Fitting an antibody to a Pseudonocardia dehydratase domain

The surface covered by this antibody Fv combines a stretch of helix, an aspartate-rich loop and a segment near the C-terminus. It belongs to a FAS1-like dehydratase domain-containing protein from Pseudonocardia. All structures and binding changes here were computed from predicted interfaces, not measured.

The target sequence: MRVGPTFASRLAPVSDPYEVGREAIRAFAAAVGEPDPVYRDPDAARAQGHPDVIAPPTFVVSLTMRSEVQAAADAFGDIDIADVLHRDQSVVYSRPVRAGDRLVVTSGVSSREVDGRRLLALESDVRTTDGEHVCTTNSAVVYSGPVTR

The starting antibody: VH: DVQLQESGPSLVKPSQTLSLTCSVTGDSIRYRKNSWIRKFPGNRLEYMGFVAQNDRTNYNPSLKSRISITRDTSKNQYYLDLNSVTTEDTATYYCANLLNGYWGQGTLVTVSA VL: DIVLTQSPATLSVTPGNSVSLSCRASQSIDFVLHWYQQKSHESPRLLIKYADELLSGIPSRFSGSGSGTDFTLSINSVETEDFGMYFCQQSFQYPYTFGGGTKLEIK

Computed backbone of the complex, before any changes:
């Protein structure tokens, strides 16, 4: 769920580029139990029309979550993930993440209080360093922790 | 320059209440998770709990109803009370703000008859 | 509770060599893993937060990596001041827990 236009005024600086390697993809796929050869065998990925191995859809989540934590910390002070009570997330891909990508993330955050809870709306834009859009994530978070703002 | 300092008794008898104070300078405790951690002989660390904004607390279930952590923002201090101690509570006790990496120097508390 | 298992329990190294210390979580904690150093008679010192973010003032020979359940602290070219205990700690969910520690000692 997207929180209104105030979201755009809270954008964090663009992250340092993250280089996506085949080994990072393979390690992630193994850790989450994804056996599909497109995640580890370039020939299998090319047979399905991809330039190189692709990452499983959730691969990007740790990258965007790191950027979102930084954006929230800049806006509201220290944020403690243990105080997240609920998190809903959606991801819209223009294309899969693939080996060879150099990714940058820009994240924005807004909050409001409803019934004594703090609701955070986080949006992350994931692009290559050349400006190609890869995916956009939106997160709605119920947060119970202290904030300084 | 943030400093945390523990104070309190170094010797407590079994069945008594262990009471410690954390005095904080250079930062306000008002908006922090004001934590207590202890280190047992043999280097095992245990997170005991915190007191935070609006006096919200969270305690390690291993300590059940024996623990109480309170604060006084006007003195910029927070406190640990651990009831009904036994020799197994012998440890070095630290106050800390884990997210920011600030720790007190620690105080050894021995529980002995 | 989330159990953090550190290995090895003791690691002997000659200064100048590089080492890696392991921390494994009993369930995924994403990137929410922190590393501490504790020397004798000192309080713990936070080295790395969120798996790989080096705190200001910590020498660049320290680095962290990993996500999910497997995490590594690396020290490139160990110096004599680096000997001591190293603990991992998770703040992914309550209660926070620490690993059992790795003692880094001179070979």
């Amino acid at each position: 769920m997207r929180v209104g236009p105030t979201f755009a005024s809270r954008l964090a600086p663009v992250s340092d580029p993250y280089e996506v390697g085949r080994e990072a993809i393979r390690a992630f796929a193994a850790a989450v139990g994804e056996p599909d050869p497109v995640y580890r065998d370039p020939d299998a990925a090319r047979a399905q029309g991809h330039p190189d191995v692709i990452a499983p859809p959730t691969f990007v989540v740790s990258l965007t979550m790191r950027s979102e934590v930084q954006a929230a910390a800049d806006a509201f002070g220290d944020i403690d993930i243990a105080d997240v009570l609920h998190r809903d997330q959606s991801v819209v891909y223009s294309r899969p993440v693939r080996a060879g990508d150099r990714l940058v993330v820009t994240s924005g955050v807004s909050s409001r209080e409803v019934d004594g809870r703090r609701l955070l709306a986080l949006e992350s834009d994931v692009r290559t360093t050349d400006g190609e859009h890869v995916c956009t994530t939106n997160s709605a978070v119920v947060y119970s922790g202290p904030v300084t703002r | 320059d943030v400093q945390l300092q523990e104070s309190g008794p170094s010797l407590v008898k079994p069945s008594q209440t262990l009471s410690l104070t954390c005095s904080v300078t250079g930062d306000s405790i008002r908006y922090r998770k004001n934590s207590w951690i202890r280190k047992f002989p043999g280097n095992r660390l245990e997170y005991m709990g915190f007191v935070a904004q609006n006096d919200r607390t969270n305690y390690n279930p291993s300590l059940k109803s024996r623990i109480s952590i309170t604060r006084d923002t006007s003195k910029n201090q927070y406190y640990l009370d651990l009831n009904s101690v036994t020799t197994e509570d012998t440890a070095t006790y630290y106050c800390a703000n884990l997210l920011n990496g600030y720790w007190g120097q620690g105080t050894l508390v021995t529980v002995s008859a | 509770d989330i159990v953090l298992t550190q290995s090895p329990a003791t690691l002997s190294v000659t200064p100048g060599n590089s080492v890696s210390l392991s921390c494994r979580a009993s369930q995924s904690i994403d990137f929410v893993l922190h590393w501490y150093q504790q020397k004798s008679h000192e309080s713990p010192r936070l080295l790395i937060k969120y798996a790989d973010e080096l705190l200001s003032g910590i020498p660049s020979r320290f680095s962290g990596s990993g996500s999910g359940t497997d995490f590594t602290l690396s020290i490139n070219s160990v110096e004599t001041e680096d000997f001591g205990m190293y603990f991992c700690q998770q703040s992914f969910q309550y209660p926070y827990t620490f690993g059992g520690g790795t003692k880094l000692e001179i070979k």

Numbering runs sequentially along each chain. Antibody residues are marked heavy or light, and the rest belong to the target. Each mutant was built on the best design so far, the incumbent, and compared with it.

The first mutant, light Y50→L, replaced a tyrosine whose backbone hydrogen-bonded to R66 on the target's helix. Computed against the incumbent, it was negative for binding. The leucine only grazed R66 and V69, which suggests that a broad aromatic ring fitted this spot better than a shorter, branched side chain.

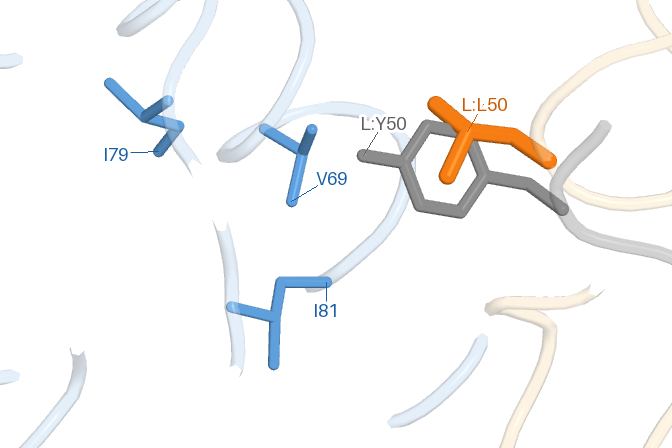
Light Y50→L near target V69, I79 and I81, with the old side chain gray, the new one orange and target residues blue. Only one of the repeated predictions is pictured each time, with dashes for its possible hydrogen bonds; a bond that most other predictions lack is treated as absent in the text.

Heavy R32→L + light Y50→R changed the same tyrosine along with an arginine that formed a salt bridge with D78. For this mutant, predicted affinity declined sharply. No reliable bound arrangement emerged, so there were no new contacts to inspect. Losing the bridge or placing a positive charge near R66 could each have hurt.

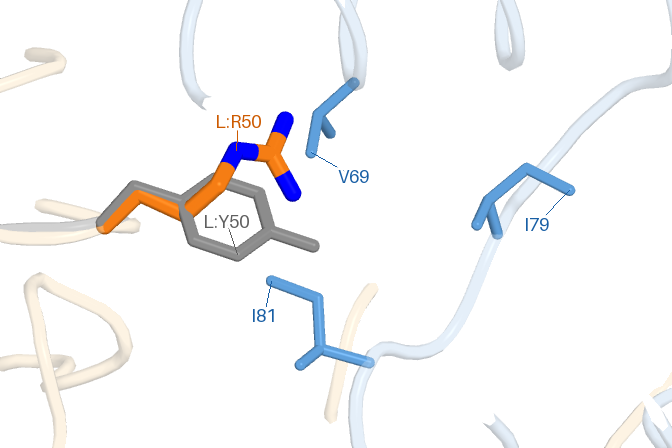
Light Y50→R laid onto the incumbent's pose, with target V69, I79 and I81.

Heavy R32→G removed the arginine that paired with D78 and changed nothing else. It was classed as strongly affinity-lowering in the prediction, and again the antibody could not be placed with confidence. The salt bridge may have been an anchor at this stage, though glycine could also have loosened CDR-H1.

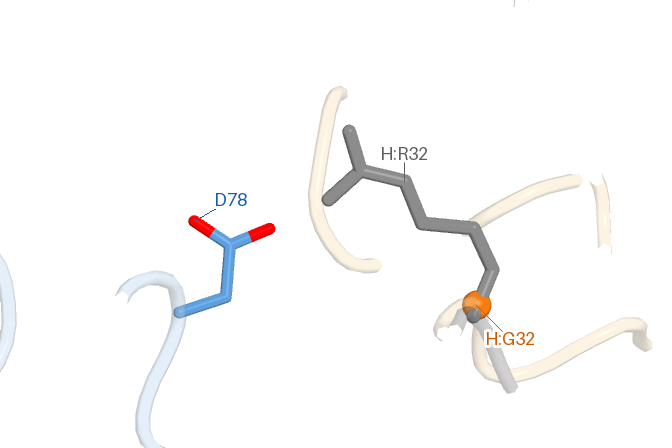
Heavy R32→G laid onto the incumbent's pose, with target D78.

Heavy N100→K + light D30→F replaced an asparagine hydrogen-bonded to D78 and an aspartate that brushed M65. Versus the incumbent, the pair was predicted to bind better, and both substitutions were carried forward. The lysine formed a salt bridge with D78, while the phenylalanine rested against S62 and M65. A positive charge suits an acidic loop and a ring suits a methionine, so either could have supplied the gain.

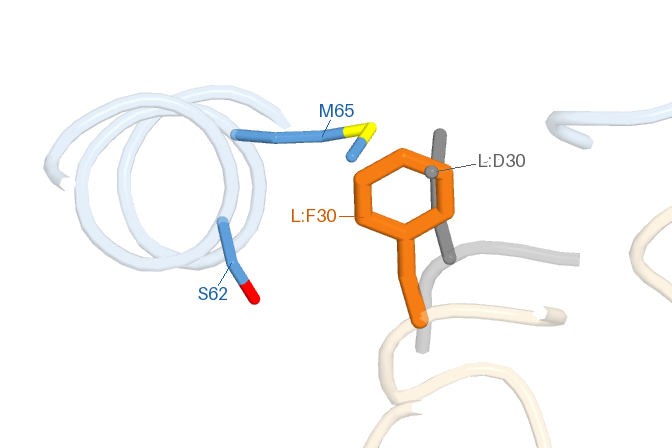
Light D30→F with target S62 and M65.

Light S91→E altered a serine in faint contact with D80 and A82. Upon this substitution, the modelled complex formed less readily. The glutamate ended up close to D80, and repulsion between the two acids probably outweighed a new contact between light Y96 and A82.

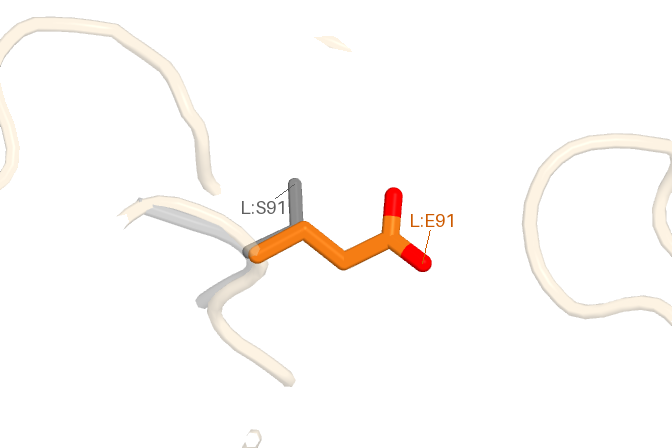
Light S91→E, with no target residue near enough to draw.

Heavy A52→D changed a CDR-H2 alanine that had no lasting contact with the target. The computed effect was positive for binding, and this mutant became the incumbent. The aspartate made no lasting contact either, so its effect was presumably indirect. Heavy Q53 gained a hydrogen bond to the backbone of G145, heavy K33 leaned on P146 instead of D80, and heavy K100 traded its D78 bridge for contact with T148. Light F92 let go of I81. A closer hold on the C-terminal segment may have more than repaid the losses.

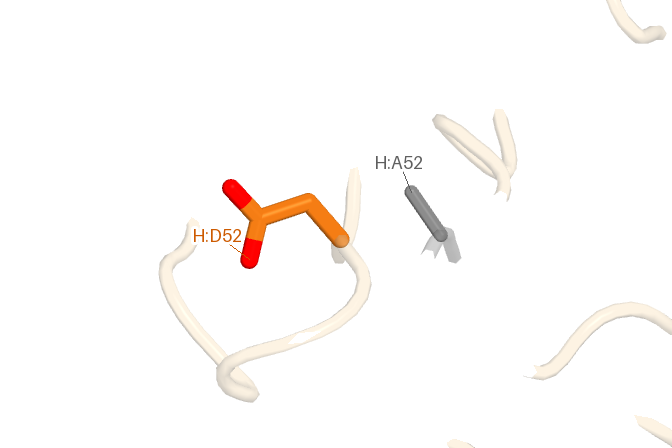
Heavy A52→D, with no target residue near enough to draw.

Heavy L99→N + light F31→E replaced a leucine lying against D78 and a phenylalanine nestled among M65, R66, V69 and I81. For this mutant, predicted affinity fell steeply, and no dependable pose was found. Putting a charge into that largely hydrophobic patch was a likely cause, although the two substitutions could not be separated.

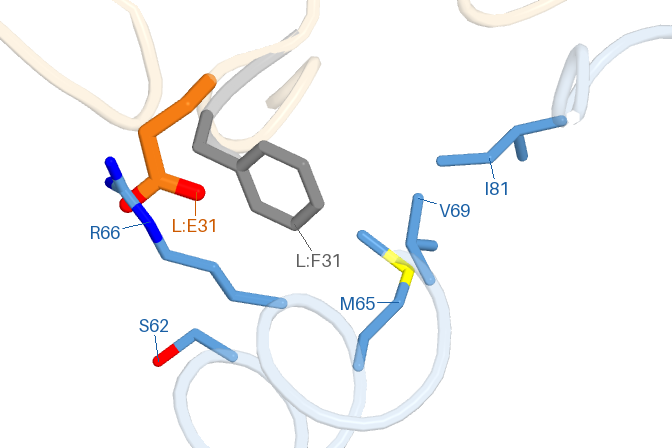
Light F31→E with target S62, M65, R66, V69 and I81.

Heavy Y31→M + heavy L99→I changed a tyrosine that skimmed P146 and V147, together with the leucine beside D78. The prediction classed it as affinity-preserving, and the incumbent stayed. Methionine was as peripheral as tyrosine had been, while isoleucine lay against D78 and D80. Both positions appeared to accept another hydrophobic side chain.

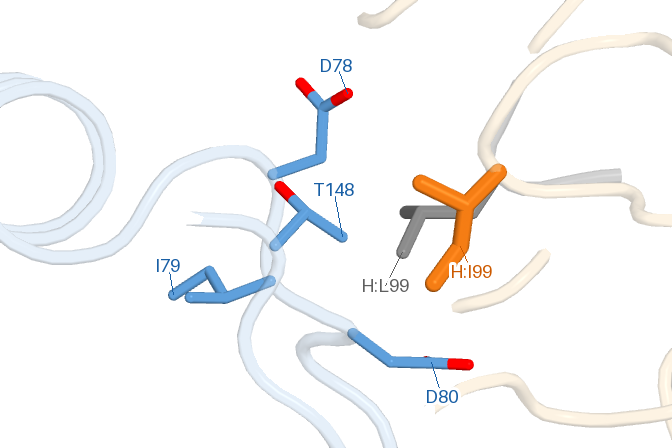
Heavy L99→I with target D78, I79, D80 and T148.

Light D52→S took away an aspartate that formed a salt bridge with R66. Versus the incumbent, it was predicted to bind about equally well, and it was not kept. The serine scarcely reached R66, so the bridge seems to have been worth little, as often happens when water competes for both charges.

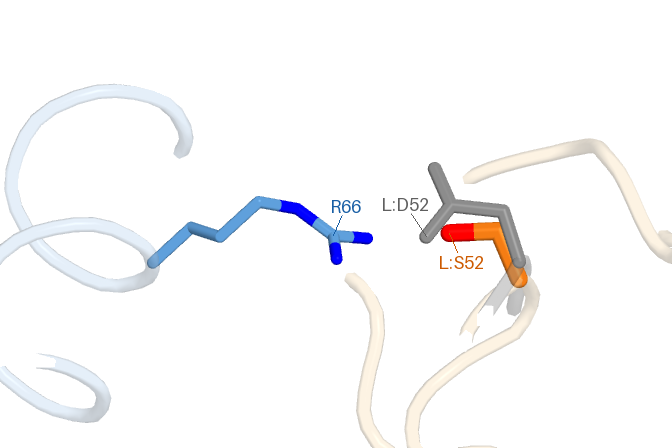
Light D52→S with target R66.

Light F31→L put a leucine in place of the ring that touched M65, R66, V69 and I81. With this substitution, the modelled complex formed far less readily. Leucine kept M65 and R66 but lost V69 and I81. Nearby, light Y50 shifted from I81 to V69 and light F92 picked up I81, while heavy Q53 lost its bond to G145. Hydrophobicity alone was apparently insufficient: the ring probably had the size and shape to span helix and loop.

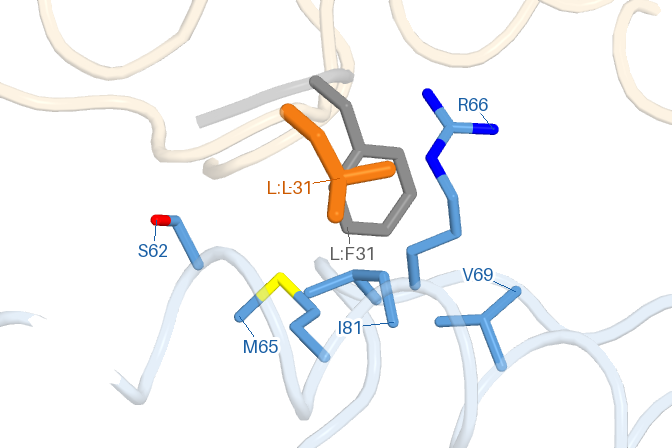
Light F31→L with target S62, M65, R66, V69 and I81.

Light Y50→F + light D52→S again removed the aspartate paired with R66, this time along with the tyrosine's hydroxyl. By then the tyrosine touched I81 and hydrogen-bonded to the backbone of I79, besides its own backbone bond to R66. Computed against the incumbent, the result was flat for binding, and neither substitution was kept. The phenylalanine settled on V69, the serine grazed R66, and light F31 lost I81. Given the earlier leucine result, the ring at light 50 seemed to matter more than the hydrogen bonds.

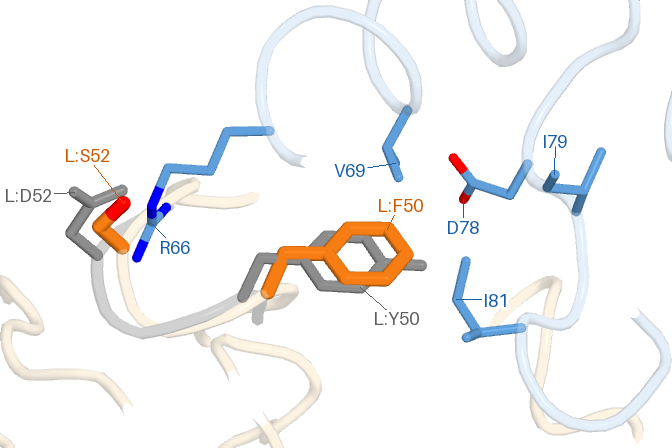
Light Y50→F + light D52→S with target R66, V69, D78, I79 and I81.

Heavy Y31→K + light Y96→T replaced one tyrosine at the fringe of P146 and V147 and another hydrogen-bonded to D80. For this mutant, predicted affinity held steady, leaving the incumbent in place. The lysine stayed at the fringe and the threonine made no consistent contact, but heavy K100 regained its bridge to D78. That may have offset the lost hydrogen bond.

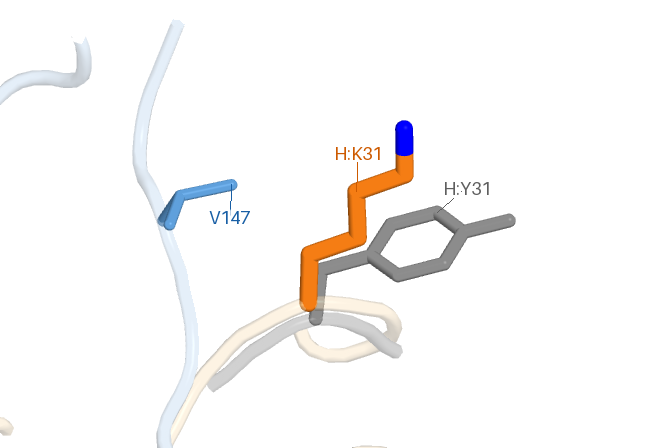
Heavy Y31→K with target V147.

Heavy G101→D + light Y96→K changed a glycine without stable target contacts and that same tyrosine bonded to D80. The pair was classed as affinity-enhancing in the prediction and became the incumbent. The lysine formed a salt bridge with D80, while the aspartate found no steady partner on the target. Light S91 gained a backbone-to-backbone hydrogen bond with A82, and light Y50 gained V69 while losing its bond to I79. The new charge pair was the most direct explanation, but an indirect contribution from heavy D101 could not be excluded.

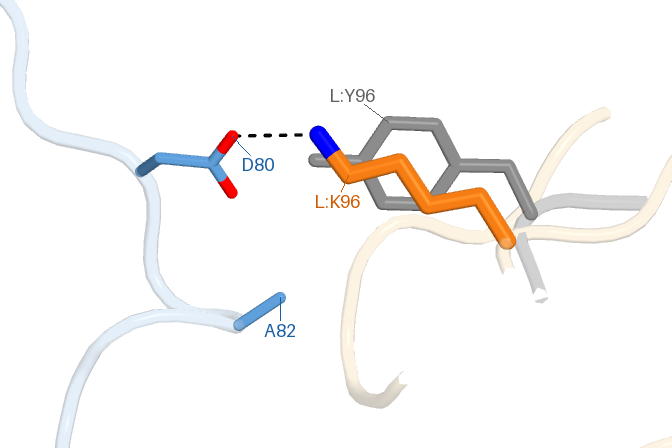
Light Y96→K with target D80 and A82.

Light K96→P replaced the lysine newly paired with D80. Versus the incumbent, it was predicted to bind far worse, with no trustworthy pose. Since threonine had been tolerated here in a double mutant, the missing charge may not have been the whole story. Proline restricts the backbone and could have distorted CDR-L3.

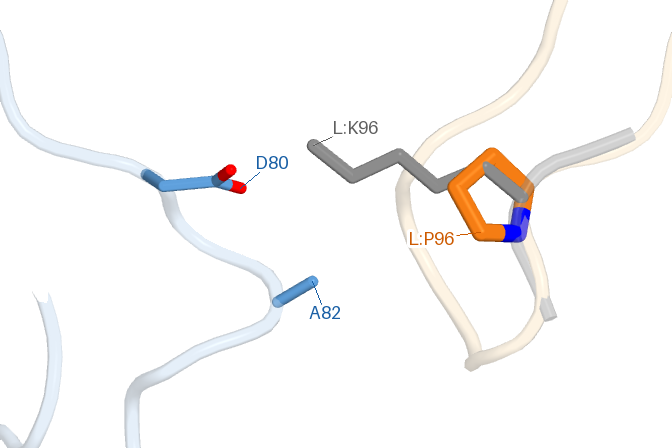
Light K96→P laid onto the incumbent's pose, with target D80 and A82.

Heavy R32→G + heavy Q53→E changed an arginine that now only brushed P146 and T148, and a glutamine that lay on P146 and hydrogen-bonded to the backbones of S144 and G145. Upon these substitutions, the modelled complex formed less readily. Glycine made no stable contact, and glutamate kept P146 but lost the hydrogen bonds, plausibly because its side chain cannot donate them. Heavy K33 also lost P146, and light F31 and light Y50 lost V69. The glycine had been harmful alone earlier, so either substitution could have been responsible.

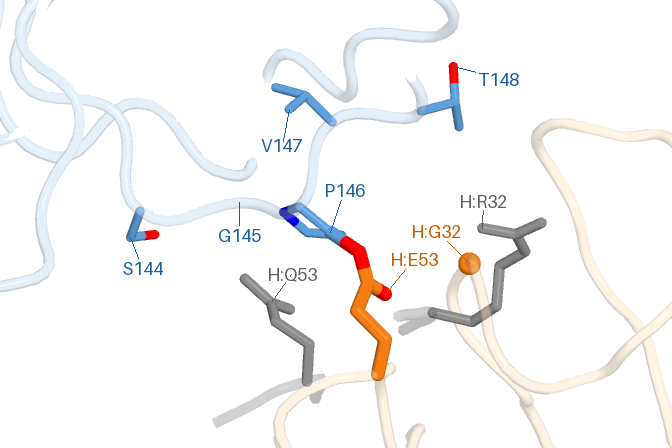
Heavy R32→G + heavy Q53→E with target S144, G145, P146, V147 and T148.

The best design overall carried heavy A52→D + heavy N100→K + heavy G101→D + light D30→F + light Y96→K. It was predicted to bind far better than the start, with a confidently modelled interface.

Its sequence: VH: DVQLQESGPSLVKPSQTLSLTCSVTGDSIRYRKNSWIRKFPGNRLEYMGFVDQNDRTNYNPSLKSRISITRDTSKNQYYLDLNSVTTEDTATYYCANLLKDYWGQGTLVTVSA VL: DIVLTQSPATLSVTPGNSVSLSCRASQSIFFVLHWYQQKSHESPRLLIKYADELLSGIPSRFSGSGSGTDFTLSINSVETEDFGMYFCQQSFQYPKTFGGGTKLEIK

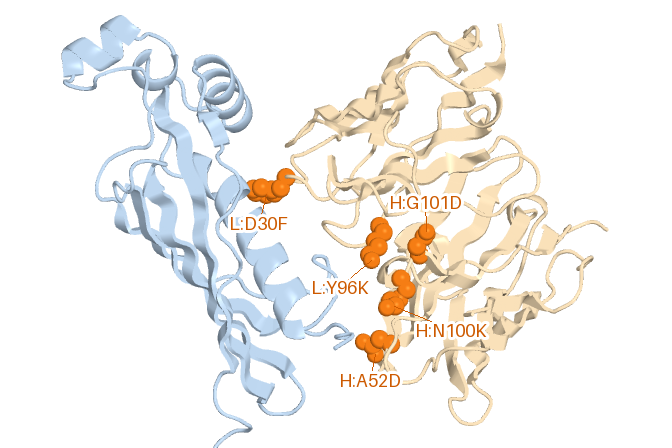
The final complex, with the target pale blue, the antibody pale orange and side chains that differ from the start as orange spheres.

On the target's helix and neighboring I81, the predictions favored aromatic side chains: most clearly phenylalanine at light 31, then a ring at light 50, and possibly phenylalanine at light 30. At the acidic loop they favored positive charges and hydrogen-bond donors, with heavy K33 pairing with D80 and D83, light K96 with D80, and light Y94 bonding to D83. Along the C-terminal segment, the favored design used the amide of heavy Q53 to hold the backbone and laid heavy K100 against T148, apparently helped by aspartate at heavy 52.

Heavy 31 and light 52 looked more forgiving, and heavy 99 accepted leucine or isoleucine. The predictions argued against a smaller or charged residue at light 31, an acid facing D80 at light 91, glycine at heavy 32 and proline at light 96.